The target is a DUF306 domain-containing protein from Pseudoalteromonas, or possibly one domain of it: MAMVLALSGCASTDEQLADAAKYHDWLLMSVDGQDVRHHQASLSFIDALQLNGFSGCNDFFAASNIREQRLEVTNLGMTYKQCNAALTGTEQALLVTLKSAPIVRLGERQMTLSGEHVLTFKRTTP

The starting binder is a nanobody (VHH) of 113 residues: DVQLVESGGGLVQPGGSLRLSCAASESIFSARFMAWYRQGPGEQRELVAVISREGLTNYADSVKGRFTISRDNAKNMVYLLMSNLRPEDTAVYYCNRNGRDPWGQGTQVTVSS

The site centres on target strands carrying Ser44, Ile46, Gln50, Asn52 to Phe54 and Asp59 to Phe61, with loops contributing Tyr23, Asp25 and Met78. Target Asp59 forms a salt bridge with binder Arg32 in CDR1, a hydrogen bond with Ser52 in CDR2 and a backbone hydrogen bond with nearby Glu54. Binder Phe33 lies against target Asn52 and Gly53, while CDR3 reaches Tyr23, Asp25, Ser44 and Ile46.

Numbering runs sequentially along each chain and follows no antibody scheme. All structures and outcomes come from comparing computed models of the complex, and none is measured. Each design is made from the best sequence so far, called the parent sequence.

The first design is Phe33→Leu + Glu54→Val, and predicted affinity falls steeply. The binder cannot be placed reliably, so its new contacts are unknown. Leucine removes the flat ring that covers target Asn52 and Gly53, and the branched valine may disturb the backbone bond to target Asp59. Either could be responsible.

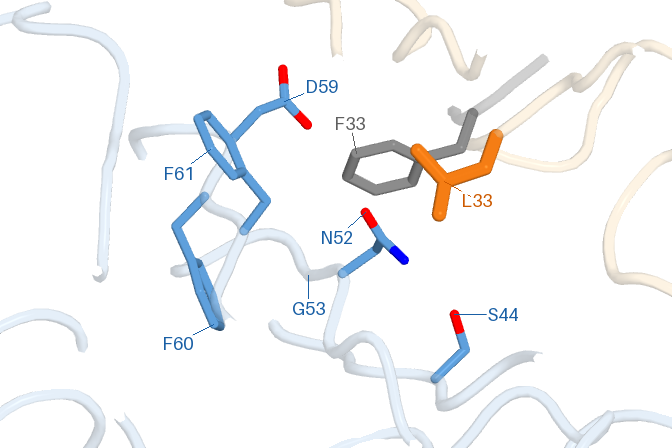
Binder Phe33→Leu near target Asn52, Gly53 and Phe61, with the old side chain in gray, the new one in orange and target residues in blue. These views use one predicted model apiece and draw its polar contacts as dashes; the text goes by what most predictions agree on, which may be fewer bonds.

With Val50→Phe + Leu56→Ile, the modelled interaction is about as strong as before. Binder Val50 only grazes target Gln50 and Asn52, whereas phenylalanine rests against Gln50 and Phe61. Isoleucine keeps the leucine's contacts with target Phe61 and Met78 but exchanges Asp59 and Phe60 for Thr79, and binder Arg32 loses its packing against Asp59. Gains and losses may cancel, and the parent sequence is retained.

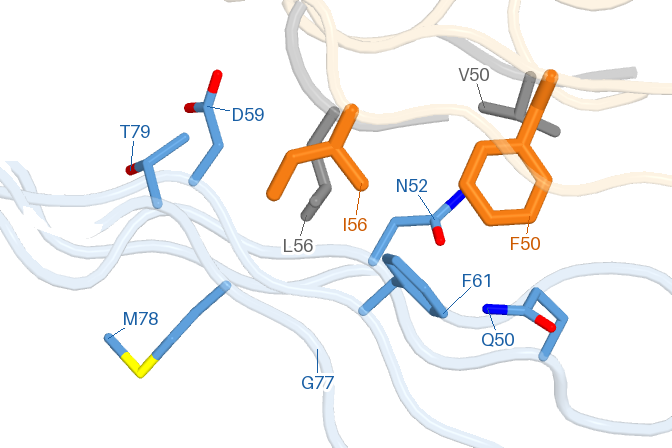
Binder Val50→Phe + Leu56→Ile among target Gln50, Asp59, Phe61, Met78 and Thr79.

Ser52→Asp + Asn98→His makes the modelled interaction much weaker, and no dependable arrangement of the complex emerges. Aspartate puts a negative charge where serine bonds to target Asp59, so repulsion is plausible. Histidine may also be too bulky for the place where the asparagine bonds to target Ser44 and touches Ile46.

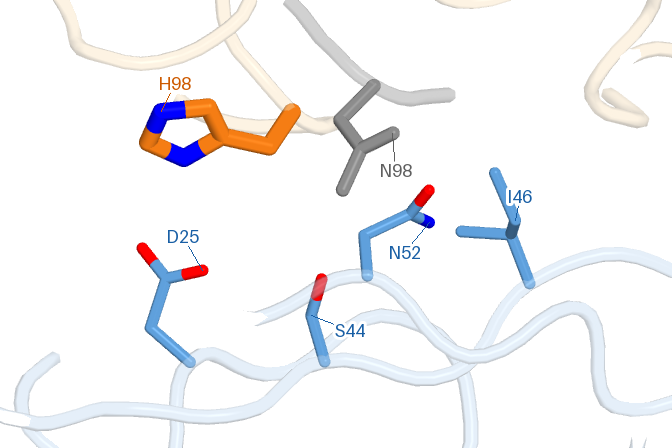
Binder Asn98→His with target Asp25, Ser44, Ile46 and Asn52.

In the design carrying Arg32→Ile + Phe33→Asn, predicted affinity drops sharply. The binder's position becomes uncertain, leaving only the old contacts as a guide. Isoleucine cannot reproduce the salt bridge to target Asp59, and asparagine offers Asn52 and Gly53 a small polar group in place of a broad ring. CDR1 probably loses both charge pairing and packing.

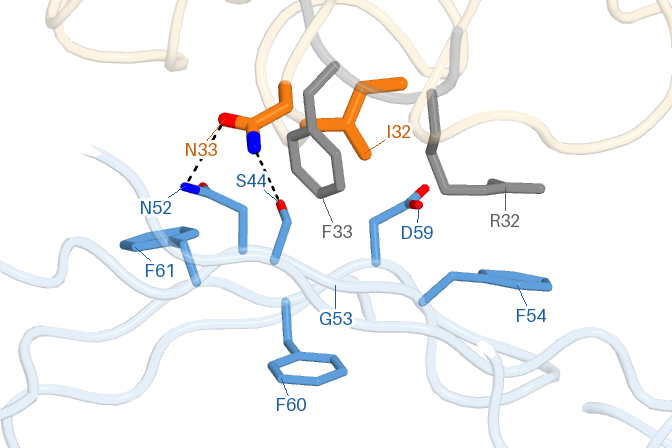
Binder Arg32→Ile + Phe33→Asn beside target Asn52, Gly53, Phe54 and Asp59.

With Glu54→Met + Gly99→Ala, predicted affinity rises. Methionine preserves the backbone hydrogen bond to target Asp59 and extends its packing to Asn58, Thr79 and Lys81. Its flexible, neutral chain can lie along the carbon portions of these polar residues, and it removes a negative charge from beside Asp59. In CDR3, alanine settles against target Tyr23, which glycine only brushes. The contributions cannot be separated, and both edits enter the parent sequence.

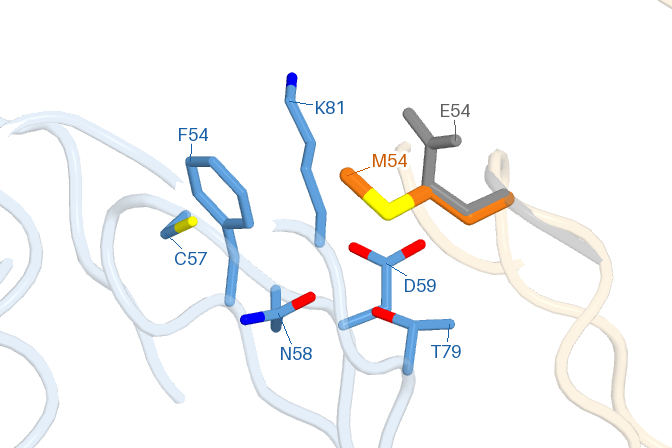
Binder Glu54→Met with target Asn58, Asp59, Thr79 and Lys81.

Next comes Ser52→Arg + Arg100→Ser, for which the modelled interaction gets far weaker. No trustworthy geometry is found. Although arginine complements the charge of target Asp59, it is probably too large for the space that serine occupies. The other edit gives up a salt bridge to target Asp25 and, in this parent sequence, a contact with Thr125.

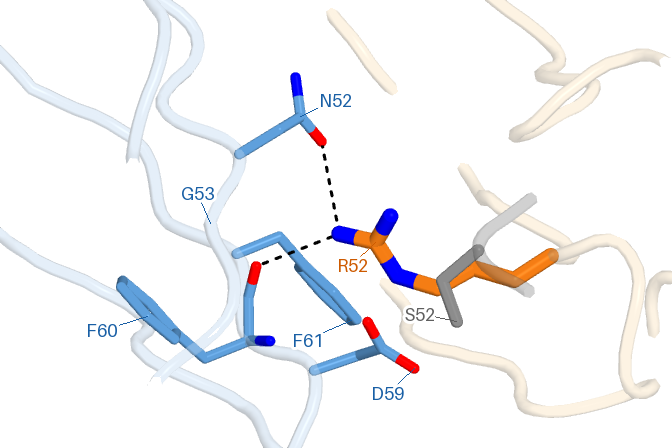
Binder Ser52→Arg near target Asn52, Asp59, Phe60 and Phe61.

Phe33→Trp + Arg100→Met raises predicted affinity. Tryptophan keeps the contact with target Asn52, reaches Phe60 and Phe61, and forms a hydrogen bond to the backbone of Gly53. An indole seems well suited here, since it combines a wide aromatic face with an NH donor. Methionine trades the salt bridge with target Asp25 for packing against Tyr23, so that bridge is dispensable, at least alongside the tryptophan. Both edits are carried forward.

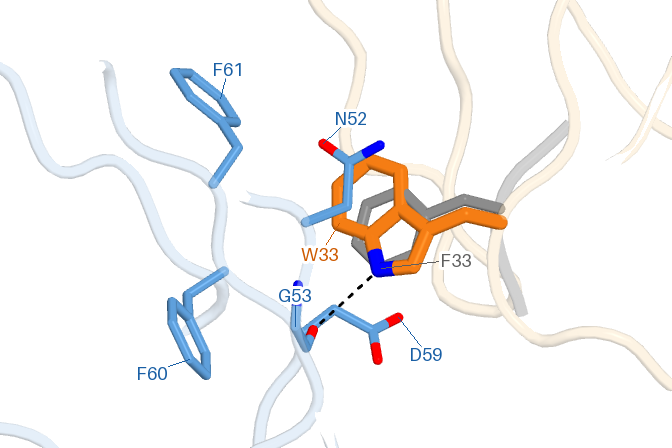
Binder Phe33→Trp with target Asn52, Gly53, Phe60 and Phe61.

Arg53→Tyr + Thr57→Ser leaves predicted affinity essentially level. Tyrosine makes a backbone hydrogen bond with target Asp59, which the arginine scarcely meets, and serine stays as marginal to target Phe61 as threonine. Elsewhere, binder Arg32 stops packing against Asp59, and binder Asn98 loses a hydrogen bond that it makes to target Asp25 in the parent sequence. Both edited positions look peripheral, and neither edit is kept from this design.

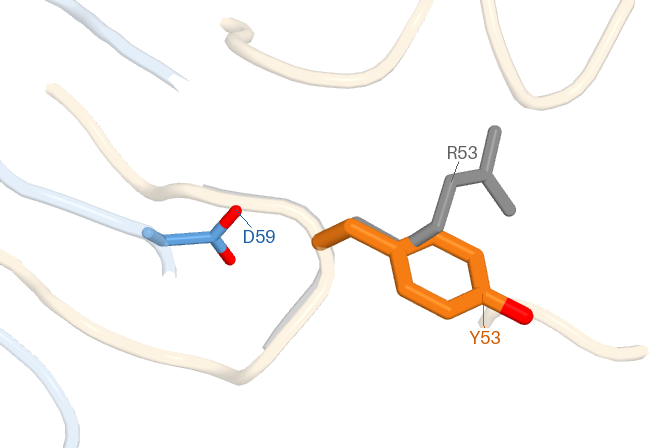
Binder Arg53→Tyr beside target Asp59.

When the edits are Arg53→Lys + Leu56→Met, the modelled interaction gets weaker. Lysine, like arginine, hardly engages target Asp59. Methionine retains target Phe60, Phe61 and Met78 and adds Gly77 and Thr79, but leaves Asp59, against which binder Arg32 also ceases to pack. Similar losses accompany isoleucine at position 56 without a net penalty, so the contacts do not fully explain the decline.

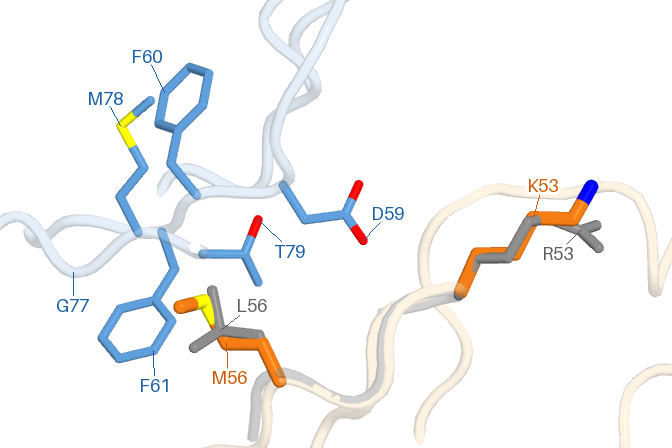
Binder Arg53→Lys + Leu56→Met with target Asp59 to Phe61 and Gly77 to Thr79.

Arg32→Ser + Arg53→Gly brings a large fall in predicted affinity. Serine finds no lasting partner, so the salt bridge to target Asp59 and the packing against target Phe54 both disappear. Glycine remains at the fringe of the interface, though it may loosen CDR2. Binder Met54 also parts from target Lys81, and binder Asn98 loses its bond to Asp25. The missing Arg32 is the likeliest cause.

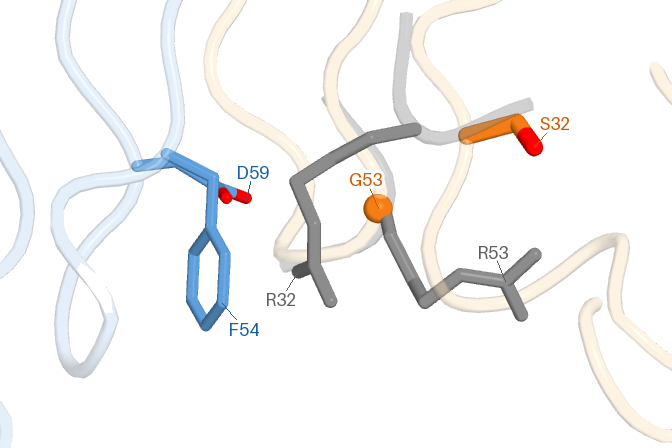
Binder Arg32→Ser + Arg53→Gly near target Phe54 and Asp59.

For Asn58→Asp + Ala99→Met, predicted affinity falls. In the parent sequence, binder Asn58 bonds to target Gln50 and leans on Phe61. Aspartate, similar in shape but charged and lacking the amide donor, keeps only the Phe61 contact. Methionine meets target Tyr23 as alanine does, gaining no partner for its extra bulk. A new contact between framework Leu47 and target Gln50 evidently does not compensate.

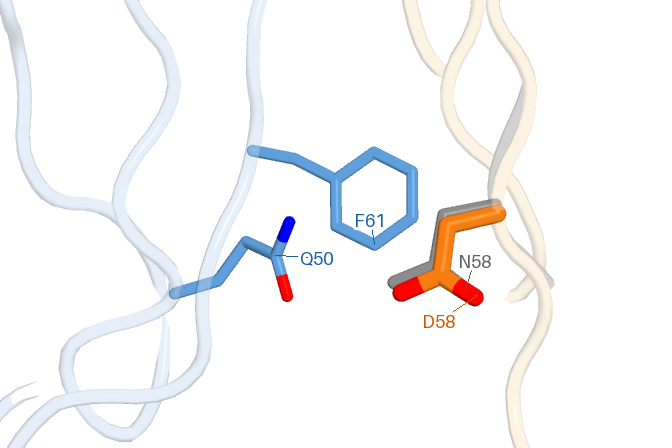
Binder Asn58→Asp with target Gln50 and Phe61.

Trp33→Gln + Ala99→Leu weakens the modelled interaction greatly, and the binder has no convincing placement. Glutamine can donate a hydrogen bond, but it cannot supply the aromatic surface that spans target Asn52, Phe60 and Phe61. Leucine may add crowding near target Tyr23, which a methyl group already reaches.

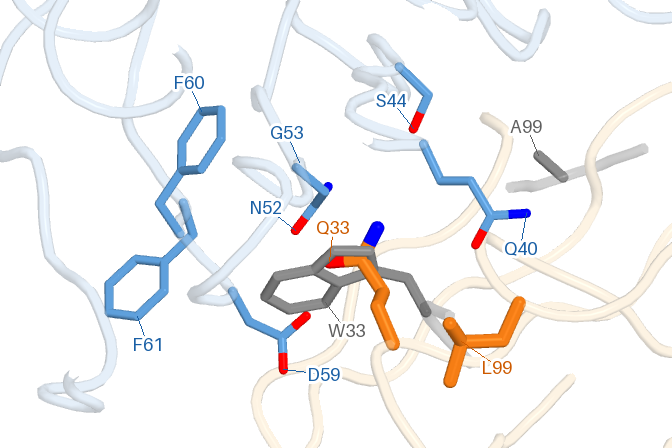
Binder Trp33→Gln + Ala99→Leu with target Ser44, Asn52, Gly53, Phe60 and Phe61.

With Val50→Tyr + Met100→Asn, predicted affinity falls a long way. Locally, both residues look comfortable: tyrosine bonds to target Gln50 and lies against Phe61, while asparagine stays on Tyr23 and bonds to its backbone. However, binder Asn98 loses its hydrogen bonds to target Asp25 and Ser44 and its contact with Ile46. The new polar groups may shift CDR3, or their bonds may fail to repay the cost of shedding water.

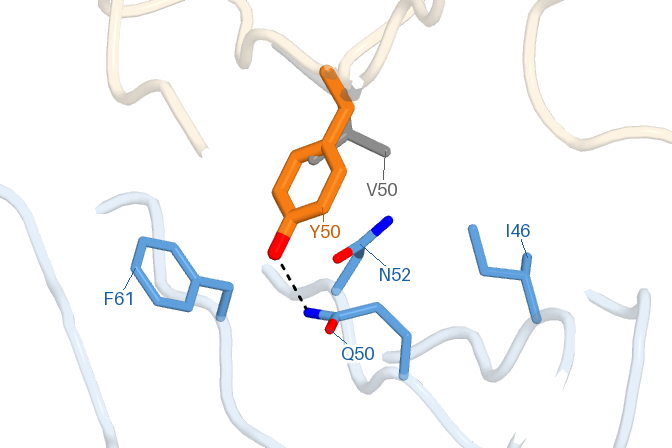
Binder Val50→Tyr among target Ile46, Gln50, Asn52 and Phe61.

The pair Arg32→Asn + Asn58→Asp gives a much weaker modelled interaction. Binder Asn32 still bonds to target Asp59, but without the salt bridge or the packing against target Phe54. Binder Asp58 again lacks the bond to Gln50, and binder Met54 moves from target Lys81 to target Phe54. The result suggests that a short, neutral donor cannot stand in for arginine's charge and reach.

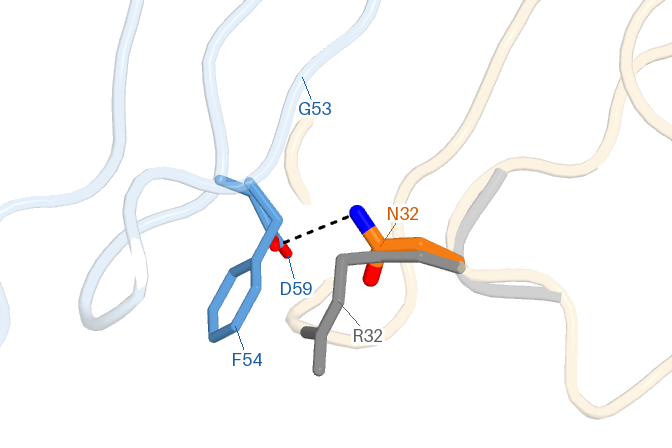
Binder Arg32→Asn beside target Gly53, Phe54 and Asp59.

After Arg32→Gln + Ser52→Thr, predicted affinity is far lower, and the complex is too uncertain for its contacts to be read. Both edits alter partners of target Asp59. Glutamine keeps some of arginine's length without its charge, while threonine keeps the hydroxyl but adds a methyl group that may not fit.

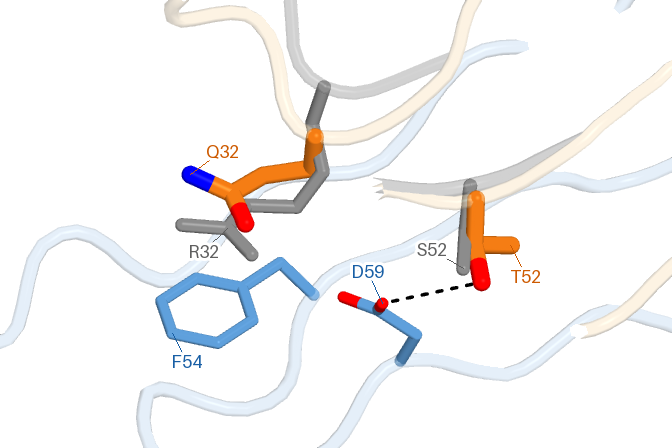
Binder Arg32→Gln + Ser52→Thr with target Phe54 and Asp59.

With Thr57→Ser + Ala99→Gly, the modelled interaction gets stronger. Serine still only skims target Phe61, and the restored glycine gives up most of the contact with Tyr23. The gains appear elsewhere: framework Tyr37 packs against target Asp47 and bonds to it, and binder Arg97 forms a salt bridge with Asp25. Binder Asn98 meanwhile releases Asp25 and Ile46. Glycine may let CDR3 settle differently, although the design does not isolate its effect. Both edits are kept.

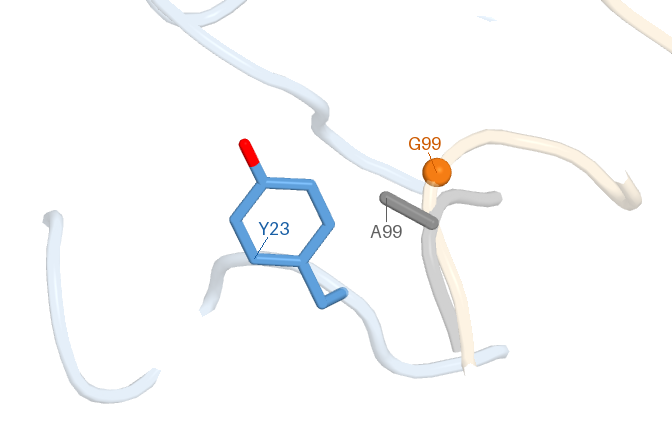
Binder Ala99→Gly beside target Tyr23.

This last design is the best overall, with a confidently modelled interface and a predicted affinity far above that of the start. It differs from the starting nanobody by Phe33→Trp + Glu54→Met + Thr57→Ser + Arg100→Met.

Its sequence is: DVQLVESGGGLVQPGGSLRLSCAASESIFSARWMAWYRQGPGEQRELVAVISRMGLSNYADSVKGRFTISRDNAKNMVYLLMSNLRPEDTAVYYCNRNGMDPWGQGTQVTVSS

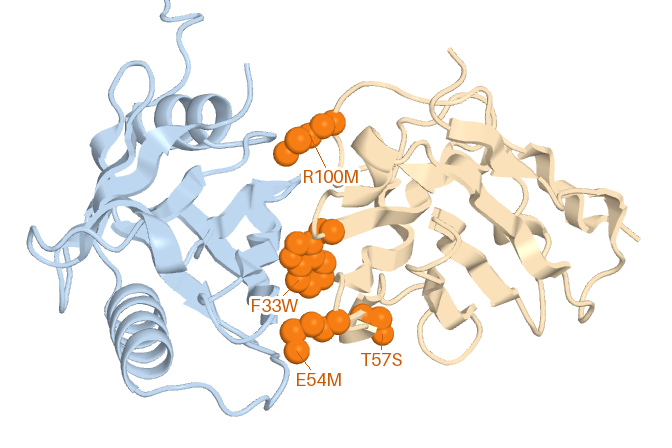
The whole final complex, with the target in pale blue, the binder in pale orange and the side chains that differ from the start as orange spheres.

The predictions favor a binder that surrounds target Asp59 and covers the neighbouring strand surface, although the paired edits make each position's role an inference. At the core, they favor a long, positive arginine at binder position 32, a small serine hydroxyl at 52 and an aromatic ring at 33, preferably tryptophan with its bond to the target backbone. Around these, the preferred binder has a flexible, neutral methionine at 54, leucine or perhaps isoleucine at 56, and an asparagine amide at 58. In CDR3 it has Arg97 paired with target Asp25, Asn98 bonded to target Ser44 and Asn52, glycine at 99, and Met100 lying along target Tyr23 to Asp25.

The modelled results argue against removing the charge at binder position 32, removing the ring at 33, enlarging 52 or putting bulk at 99, and against acidic side chains at 52, 58 and perhaps 54. Larger rings at 50 add contacts without a predicted gain in the pairs tried, so a new contact is best judged together with what the rest of the interface gives up.